User: The target is an XRE family transcriptional regulator from Pandoraea.

Target sequence: MTIHHTHQLAILGEILIHSRHAKHLTTAELASHLNRPESFVIEYESGEYRLDLPELVDIADALGIDIVELVNLYQQRIWLSTARS

Starting antibody Fv, numbered sequentially along each chain: VH: EVQLLESGGGLVQPGGSLRLSCAASGFTYSSRYSSWVRQAPGKGLEWVSSIIISTGTTYYADSVKGRFTISRDNSKNTLYLQMNSLRAEDTAVYYCARPVPVDYDPDRTEMVWGQGTTVTVSS VL: QAVLTQPASLSASPGASASLTCTLRSGFNVDANIIYWYQQKPGSPPQYLLRYLSDSDKQQGSGVPSRFSGSKDASANAGILLISGLQSEDEADYYCMILYNNRLVFGGGTKLTVL

A model of the two together, with the target as the first chain:
């Protein structure tokens, strides 16, 4: 388990929140599309749940997002971030 | 206030070399992504090279790959561009650029650009 | 084909609005990219204006007047920089940028003339 990705997980969660809102979906509705409990959506959006690649692909499909575009958007956000050295 | 200062530009003959430096001041953090961008006289902005500070991974425009090398010295908070085998097409003002947080918010960042250093490649 | 296309020039009257476009090449989706905008005056480095992903995910640069705003035209696959209430000091070159595949990609720039 790595501790170093807290900020990165929060950024990914924010991207997924905005994408869900763009589709006018509640957390409960998206969870239903994913066949997962609503807590799953709440937790990955907050950065508390560490998504694996299959889960991220499933979420992108449910949100109608190309997974390559999602990864690129994540990188756009991450590279503008800073960290204390 | 974050300030970037490029240096090392000058007049050089084709095939020559120059080393550019970008010193940063006012930093209390490290950027994840730092870059060199150039602008030929009367032309637009052209990305040259970038480095991921944490991993040291480097990226280059096709026009400079194999000739230019980006590097950093984190202890001096300085970014470098080693330019070899210079060509007339490399004549430009060279800027370094780094994202910097504003209002103490790491998600609220803006790109800070230096004043630029001029490289002229002419016989 | 260039990844980002901007018109080379645009003219507008003082007090009017200017709408500067940044069109992404086929194969890129404007809705999936943050569009960064920079202003450059002669003899000066580029200055950050703003970034725009959506109305809920945007950022105004420090000290940039609110008359500068970003938007998108999805049907044209384009980012838009709107400058309202044009002033003579807005005469400058304007560049759009995206970050793609670990690289910064710039548009060719638009020279805005205020007449």
């Amino acid at each position: 388990m790595t501790i170093h990705h807290t900020h990165q997980l929060a950024i990914l969660g924010e991207i997924l929140i905005h994408s869900r809102h763009a589709k006018h979906l509640t957390t409960a509705e998206l969870a239903s599309h994913l066949n997962r409990p609503e807590s799953f959506v709440i937790e990955y959006e907050s950065g508390e749940y560490r998504l694996d690649l299959p889960e991220l692909v499933d979420i992108a499909d449910a949100l109608g997002i190309d997974i390559v575009e999602l990864v690129n958007l994540y990188q756009q956000r991450i590279w503008l971030s800073t960290a204390r050295s | 206030e974050v300030q970037l200062l490029e240096s090392g530009g000058g007049l050089v003959q084709p095939g020559g070399s120059l080393r550019l430096s970008c010193a940063a001041s006012g930093f209390t953090y490290s950027s994840r992504y730092s870059s060199w961008v150039r602008q030929a006289p009367g032309k637009g902005l052209e990305w040259v090279s970038s480095i991921i500070i944490s991993t040291g991974t480097t990226y280059y425009a096709d026009s400079v790959k194999g000739r230019f090398t980006i590097s950093r010295d984190n202890s001096k908070n300085t970014l470098y561009l080693q330019m070899n085998s210079l060509r007339a097409e490399d004549t430009a003002v060279y800027y370094c650029a780094r994202p910097v947080p504003v209002d103490y918010d790491p998600d609220r960042t803006e790109m800070v650009w230096g004043q630029g250093t001029t490289v002229t490649v002419s016989s | 084909q260039a990844v980002l296309t901007q018109p080379a020039s645009l003219s507008a009257s003082p007090g009017a609005s200017a709408s500067l476009t940044c069109t992404l090449r086929s194969g890129f989706n404007v809705d999936a990219n943050i569009i960064y905008w920079y202003q450059q005056k002669p003899g000066s480095p580029p200055q950050y204006l703003l970034r725009y992903l959506s109305d809920s995910d945007k950022q105004q640069g420090s000290g940039v007047p609110s008359r500068f705003s970003g938007s998108k035209d999805a049907s044209a696959n384009a980012g838009i920089l709107l400058i309202s209430g044009l002033q003579s000091e807005d005469e400058a070159d304007y560049y759009c940028m995206i970050l793609y595949n670990n690289r910064l990609v710039f548009g060719g720039g638009t020279k805005l003339t205020v007449l």

Advisor: Every structure and binding verdict here comes from a computed prediction, not a measurement.

User: What does heavy T109W do?

Advisor: It is predicted to be harmful. In the parent, CDR-H3's Thr109 rests against target Leu80 and hydrogen-bonds to its backbone. With tryptophan, the antibody cannot be placed reliably, perhaps because the ring is too bulky to stand in for a small hydroxyl-bearing side chain.

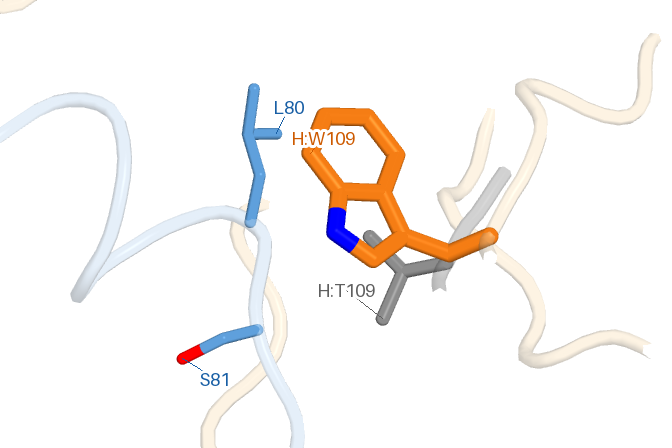
Heavy T109W near target Leu80 and Ser81, with the old side chain gray, the new one orange and target residues blue. Only one of the repeated predictions is pictured each time, with dashes for its possible hydrogen bonds; the text counts only contacts that most of the models share.

User: And light Y36R?

Advisor: This edit is predicted to be harmful too. Tyr36 of CDR-L1 lies against target Leu80, and the arginine design has no dependable pose. A charged group is probably a poor partner for leucine.

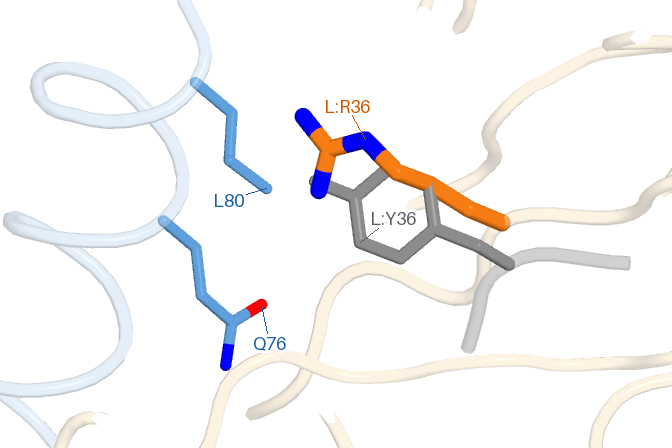
Light Y36R with target Gln76 and Leu80.

User: How about heavy P99Y?

Advisor: The prediction is that it is harmful. Pro99 in CDR-H3 also touches target Leu80. Tyrosine may not fit where the compact proline sits, though the new complex is too uncertain to show this.

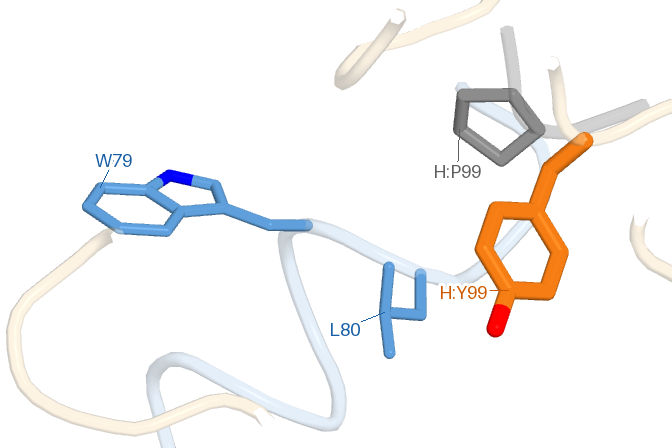
Heavy P99Y beside target Trp79 and Leu80.

User: What happens with heavy Y29P?

Advisor: It is predicted to be harmless, without a gain, so the parent stays. CDR-H1's Tyr29 leans on target Thr82, whereas proline finds no lasting contact. A new hydrogen bond from the light Leu99 backbone to target Asn72 may compensate.

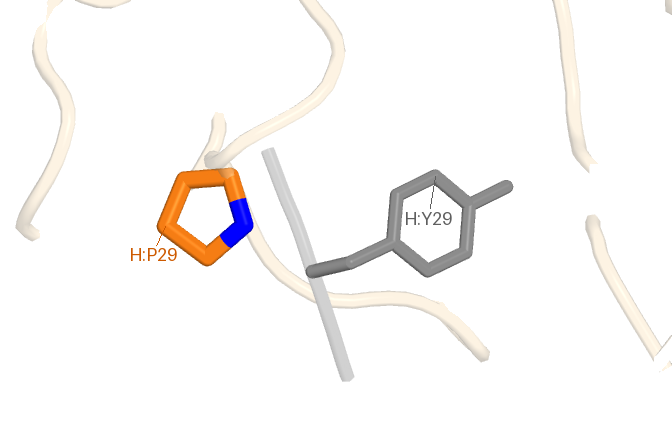
Heavy Y29P, with the old binder laid onto the new pose and no target residue near enough to draw.

User: And light L53R/Y100Q/R103F?

Advisor: Together they are predicted to be harmful. In the parent, CDR-L2's Leu53 meets target Leu73 and CDR-L3's Tyr100 meets target Asn72, while light Arg103 has no regular partner. No trustworthy pose emerges afterward, and the blame cannot be divided.

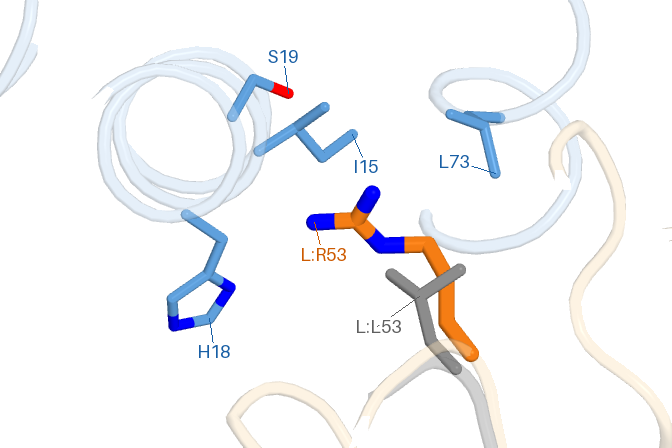
Light L53R among target Ile15, His18, Ser19 and Leu73.

User: What about heavy R32N?

Advisor: It is predicted to be helpful, and this design becomes the parent. Arg32 in CDR-H1 presses against target Ile78, while asparagine only grazes target Ser81. These contacts do not explain the gain.

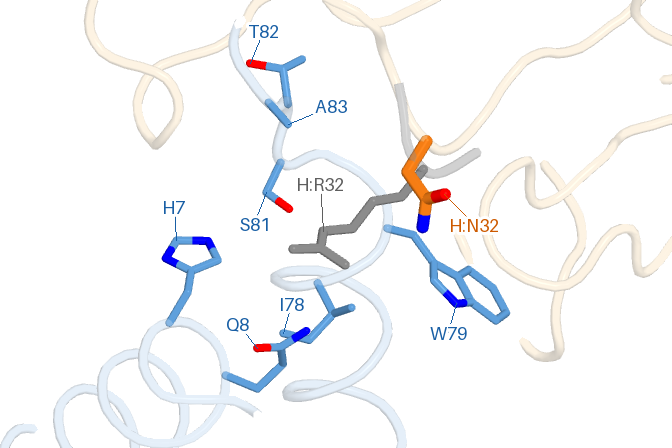
Heavy R32N with nearby target residues, including Ile78, Trp79, Ser81 and Thr82.

User: How does heavy Y33G/P101V fare?

Advisor: The pair is predicted to be helpful and is carried forward. Tyr33 in CDR-H1 packs against target Trp79, and Pro101 in CDR-H3 against target Thr82; their replacements hardly reach those partners. However, heavy Asn32 now hydrogen-bonds to the backbones of target Ile78 and Ser81, and heavy Tyr29 settles against Thr82. Removing the ring may let CDR-H1 lie closer, but neither edit is isolated here.

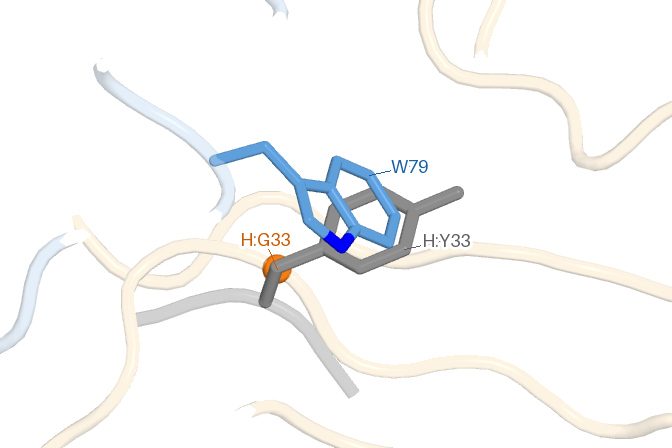
Heavy Y33G beside target Trp79.

User: What does heavy G33S do?

Advisor: Serine is predicted to be harmful. Unlike glycine, it packs against target Trp79 and hydrogen-bonds to its backbone, but light Asn102 loses contact with that tryptophan. Even a small side chain may disturb how Trp79 sits between the chains.

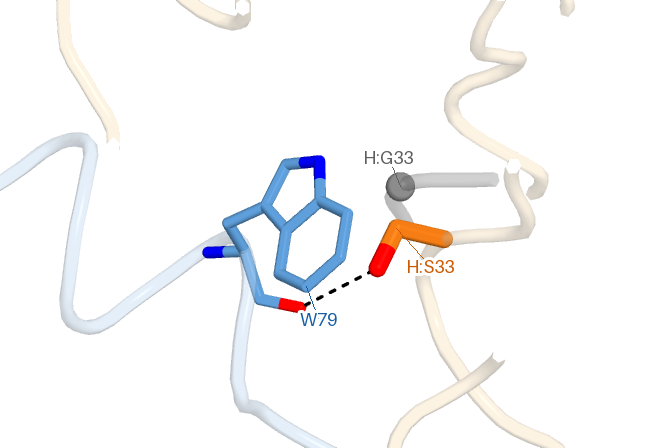
Heavy G33S beside target Trp79.

User: And heavy G33M/D107Y with light Y100Q?

Advisor: This combination is predicted to be harmful. Heavy Met33 gains packing with target Trp79, but CDR-H3's position 107 trades a salt bridge with target Arg84 for contact with His7, and light Gln100 only brushes target Asn72. Heavy Tyr29 leaves target Thr82, while heavy Asn32 and light Asn33 lose hydrogen bonds to target Ile78 and Asn72, respectively. Any of the edits could be responsible.

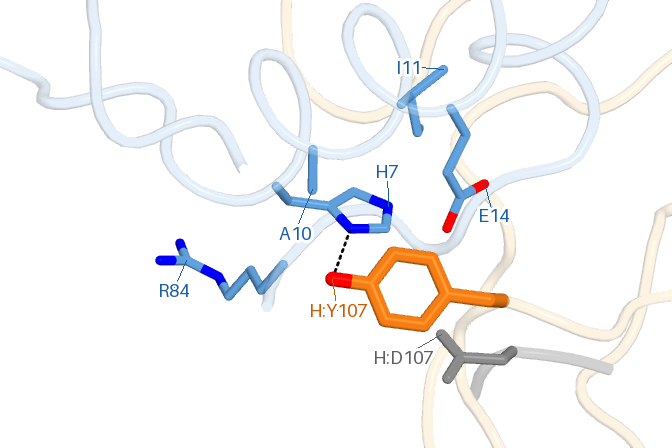
Heavy D107Y with target His7, Ala10, Ile11, Glu14 and Arg84.

User: What about heavy S31Y/G33V?

Advisor: These CDR-H1 edits are predicted to be harmful. Position 31 skims target Ser81 and Thr82 either way. Val33 packs against target Trp79 as heavy Pro99 loses that contact, although heavy Ser30 gains a hydrogen bond to the target's Ala83 backbone. Crowding at heavy 33 is again plausible.

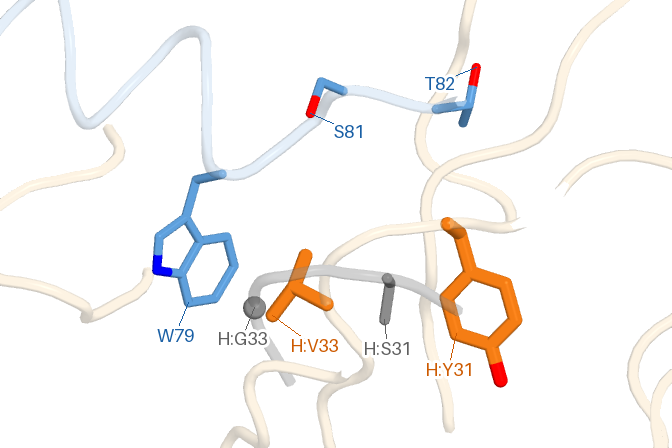
Heavy S31Y/G33V near target Trp79, Ser81 and Thr82.

User: How does heavy S34T with light L53Q/L99I fare?

Advisor: The set is predicted to be harmful. Heavy 34 in CDR-H1 stays at the fringe of target Trp79, and Ile99 in CDR-L3 keeps leucine's contacts with target Gln76 and Trp79. Polar light Gln53 largely lets go of target Leu73, and light Asn102 leaves Trp79. Lost hydrophobic packing at light 53 is a reasonable suspect.

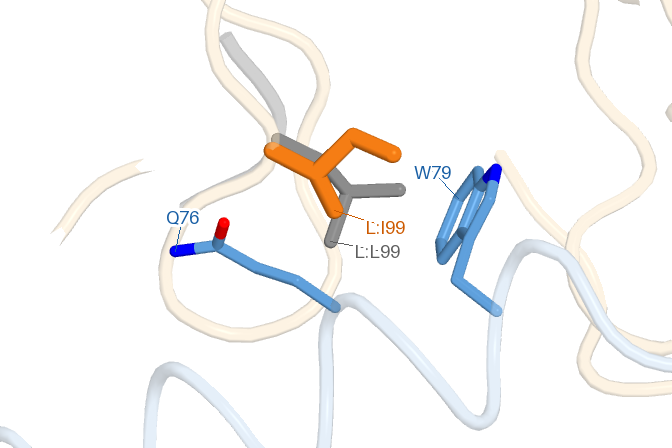
Light L99I with target Gln76 and Trp79.

User: And heavy S30R with light L104I?

Advisor: They are predicted to be harmless, leaving the parent in place. Heavy 30 in CDR-H1 bonds to target Ala83 backbone to backbone, which arginine does too, and light 104 in CDR-L3 still touches target Trp79. Light Asn102 slips off Trp79, while the light Asn101 backbone gains a hydrogen bond to target Asn72.

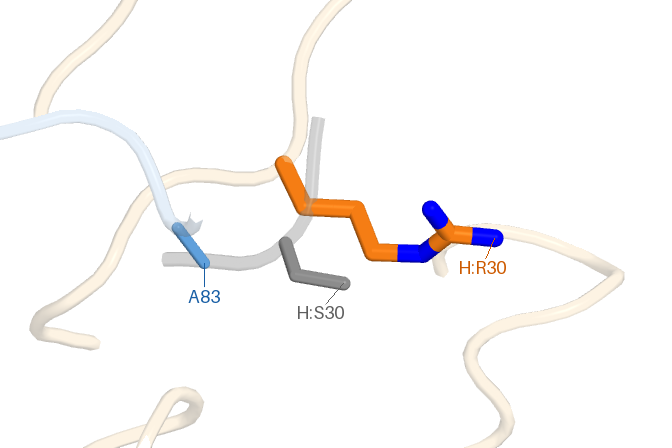
Heavy S30R beside target Ala83.

User: What does light I34L do?

Advisor: This CDR-L1 swap is predicted to be harmless and is not kept. Packing against target Leu73 goes, but the hydrogen bond to target Gln76 survives, presumably because the antibody's backbone makes it.

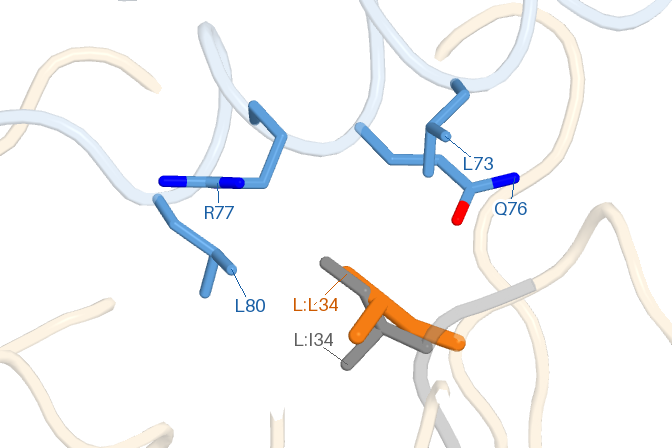
Light I34L with target Leu73, Gln76, Arg77 and Leu80.

User: How about heavy P99R/D107E with light D57L?

Advisor: Jointly they are predicted to be harmful. Heavy Arg99 keeps proline's contact with target Leu80 but not Trp79. Heavy Glu107 loses the salt bridge to target Arg84 despite keeping its charge, and Leu57 in CDR-L2 still touches target His18 but cannot pair with Arg77. Heavy Thr109's bond to Leu80 and light Asn102's contact with Trp79 also go. Separating light Arg51 from like-charged Arg77 apparently does not offset this.

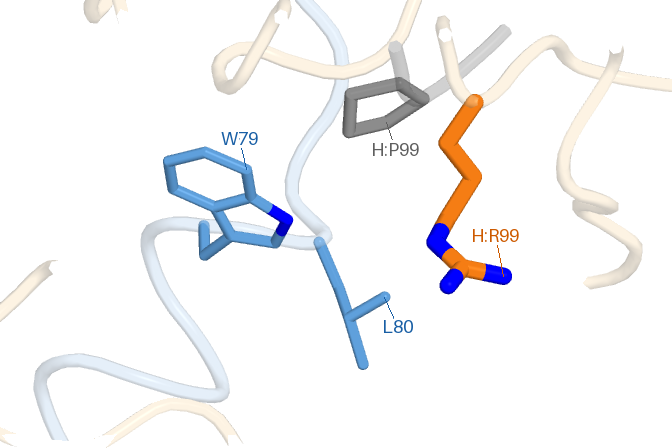
Heavy P99R beside target Trp79 and Leu80.

User: And heavy N32Y/V101P with light L99T?

Advisor: The trio is predicted to be helpful and gives the new parent. Heavy Tyr32 drops asparagine's hydrogen bond to target Ile78 but keeps the packing there and the backbone bond with target Ser81. Restored heavy Pro101 sits against target Thr82 again. Light Thr99 retains its backbone bond to target Gln76 and packs only against Trp79, and light Arg51 is no longer close to target Arg77. An aromatic ring may suit nonpolar Ile78, but no edit can take sole credit.

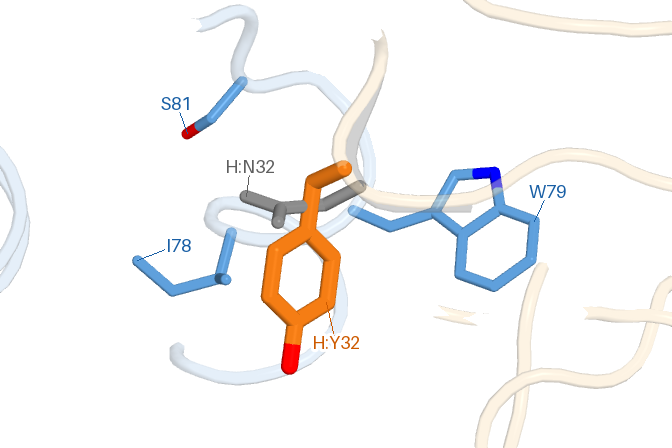
Heavy N32Y with target Ile78, Trp79 and Ser81.

User: What happens with light S56H?

Advisor: Histidine is predicted to be harmless, and the parent stands. Ser56 in CDR-L2 scarcely reaches target His18 and its replacement has no stable contact, so little seems at stake.

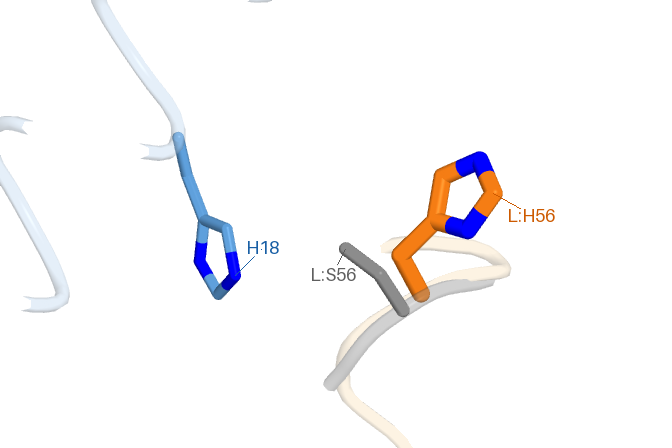
Light S56H near target His18.

User: What about heavy Y29R/S30R with light N33Q?

Advisor: The edits are predicted to be harmless overall and are not carried forward. Heavy Arg29 keeps tyrosine's packing and adds hydrogen bonding to target Thr82, but approaches like-charged target Arg84. Heavy Arg30 adds a bond to Arg84's backbone and touches target Ser85. In CDR-L1, Gln33 loses asparagine's bonds to target Asn72 and Gln76, and a backbone bond to Gln76 passes from light Thr99 to light Ala32. Gains and losses seem to cancel.

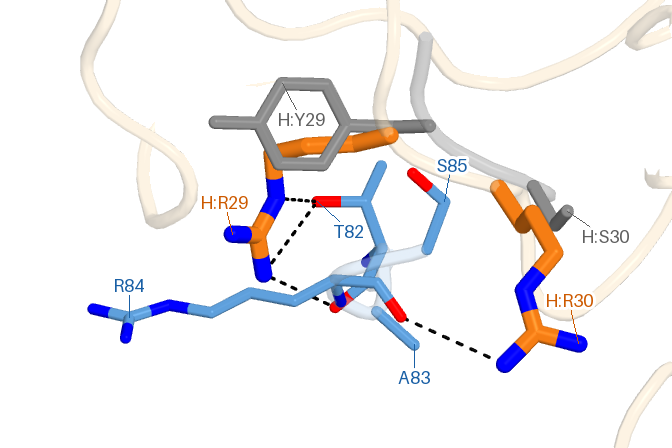
Heavy Y29R/S30R along target Thr82, Ala83, Arg84 and Ser85.

User: Which design is best overall?

Advisor: The one differing from the start by heavy R32Y/Y33G and light L99T. It is predicted to bind far better than the start, through a confidently modelled interface.

Its sequence: VH: EVQLLESGGGLVQPGGSLRLSCAASGFTYSSYGSSWVRQAPGKGLEWVSSIIISTGTTYYADSVKGRFTISRDNSKNTLYLQMNSLRAEDTAVYYCARPVPVDYDPDRTEMVWGQGTTVTVSS VL: QAVLTQPASLSASPGASASLTCTLRSGFNVDANIIYWYQQKPGSPPQYLLRYLSDSDKQQGSGVPSRFSGSKDASANAGILLISGLQSEDEADYYCMITYNNRLVFGGGTKLTVL

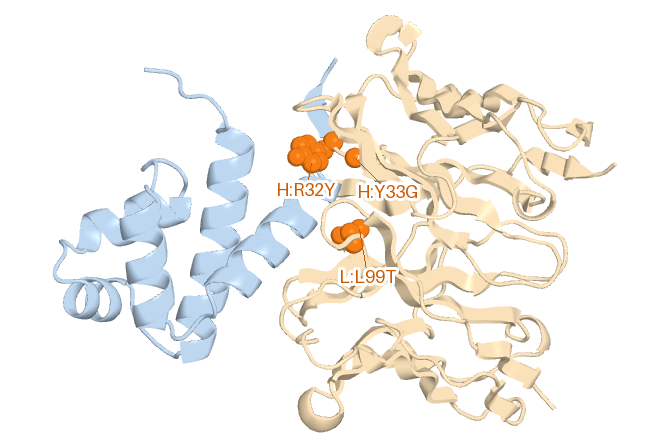
The whole final complex, target pale blue and binder pale orange, with side chains that differ from the start as orange spheres.

User: What does this target want from a binder?

Advisor: The predictions favor a snug, largely nonpolar seat for target Trp79 and Leu80, formed by heavy Ile52, Pro99 and Met111 with light Tyr36, Thr99, Asn102 and Leu104. They prefer glycine at heavy 33, apparently to leave room, and threonine at heavy 109 to bond to Leu80's backbone.

Beside that seat, heavy 28, 30 and 32 pair through their backbones with target Ser85, Ala83 and Ser81, while the rings of heavy Tyr32 and Pro101 cover target Ile78 and Thr82. Along the target helix, the favored design puts the amides of light Asn29 and Asn33 at Glu69, Asn72 and Gln76, hydrophobic light Leu53 at Leu73, and acidic light Asp57 at Arg77.

Heavy 29 and 30 and light 34 and 56 appear tolerant. The predictions argue against bulky residues at heavy 99 or 109, arginine at light 36 and a side chain at heavy 33, even one that adds contacts. Less certainly, since those edits come in groups, they disfavor polar residues at light 53, glutamine at light 100 and replacing the aspartates at light 57 and heavy 107.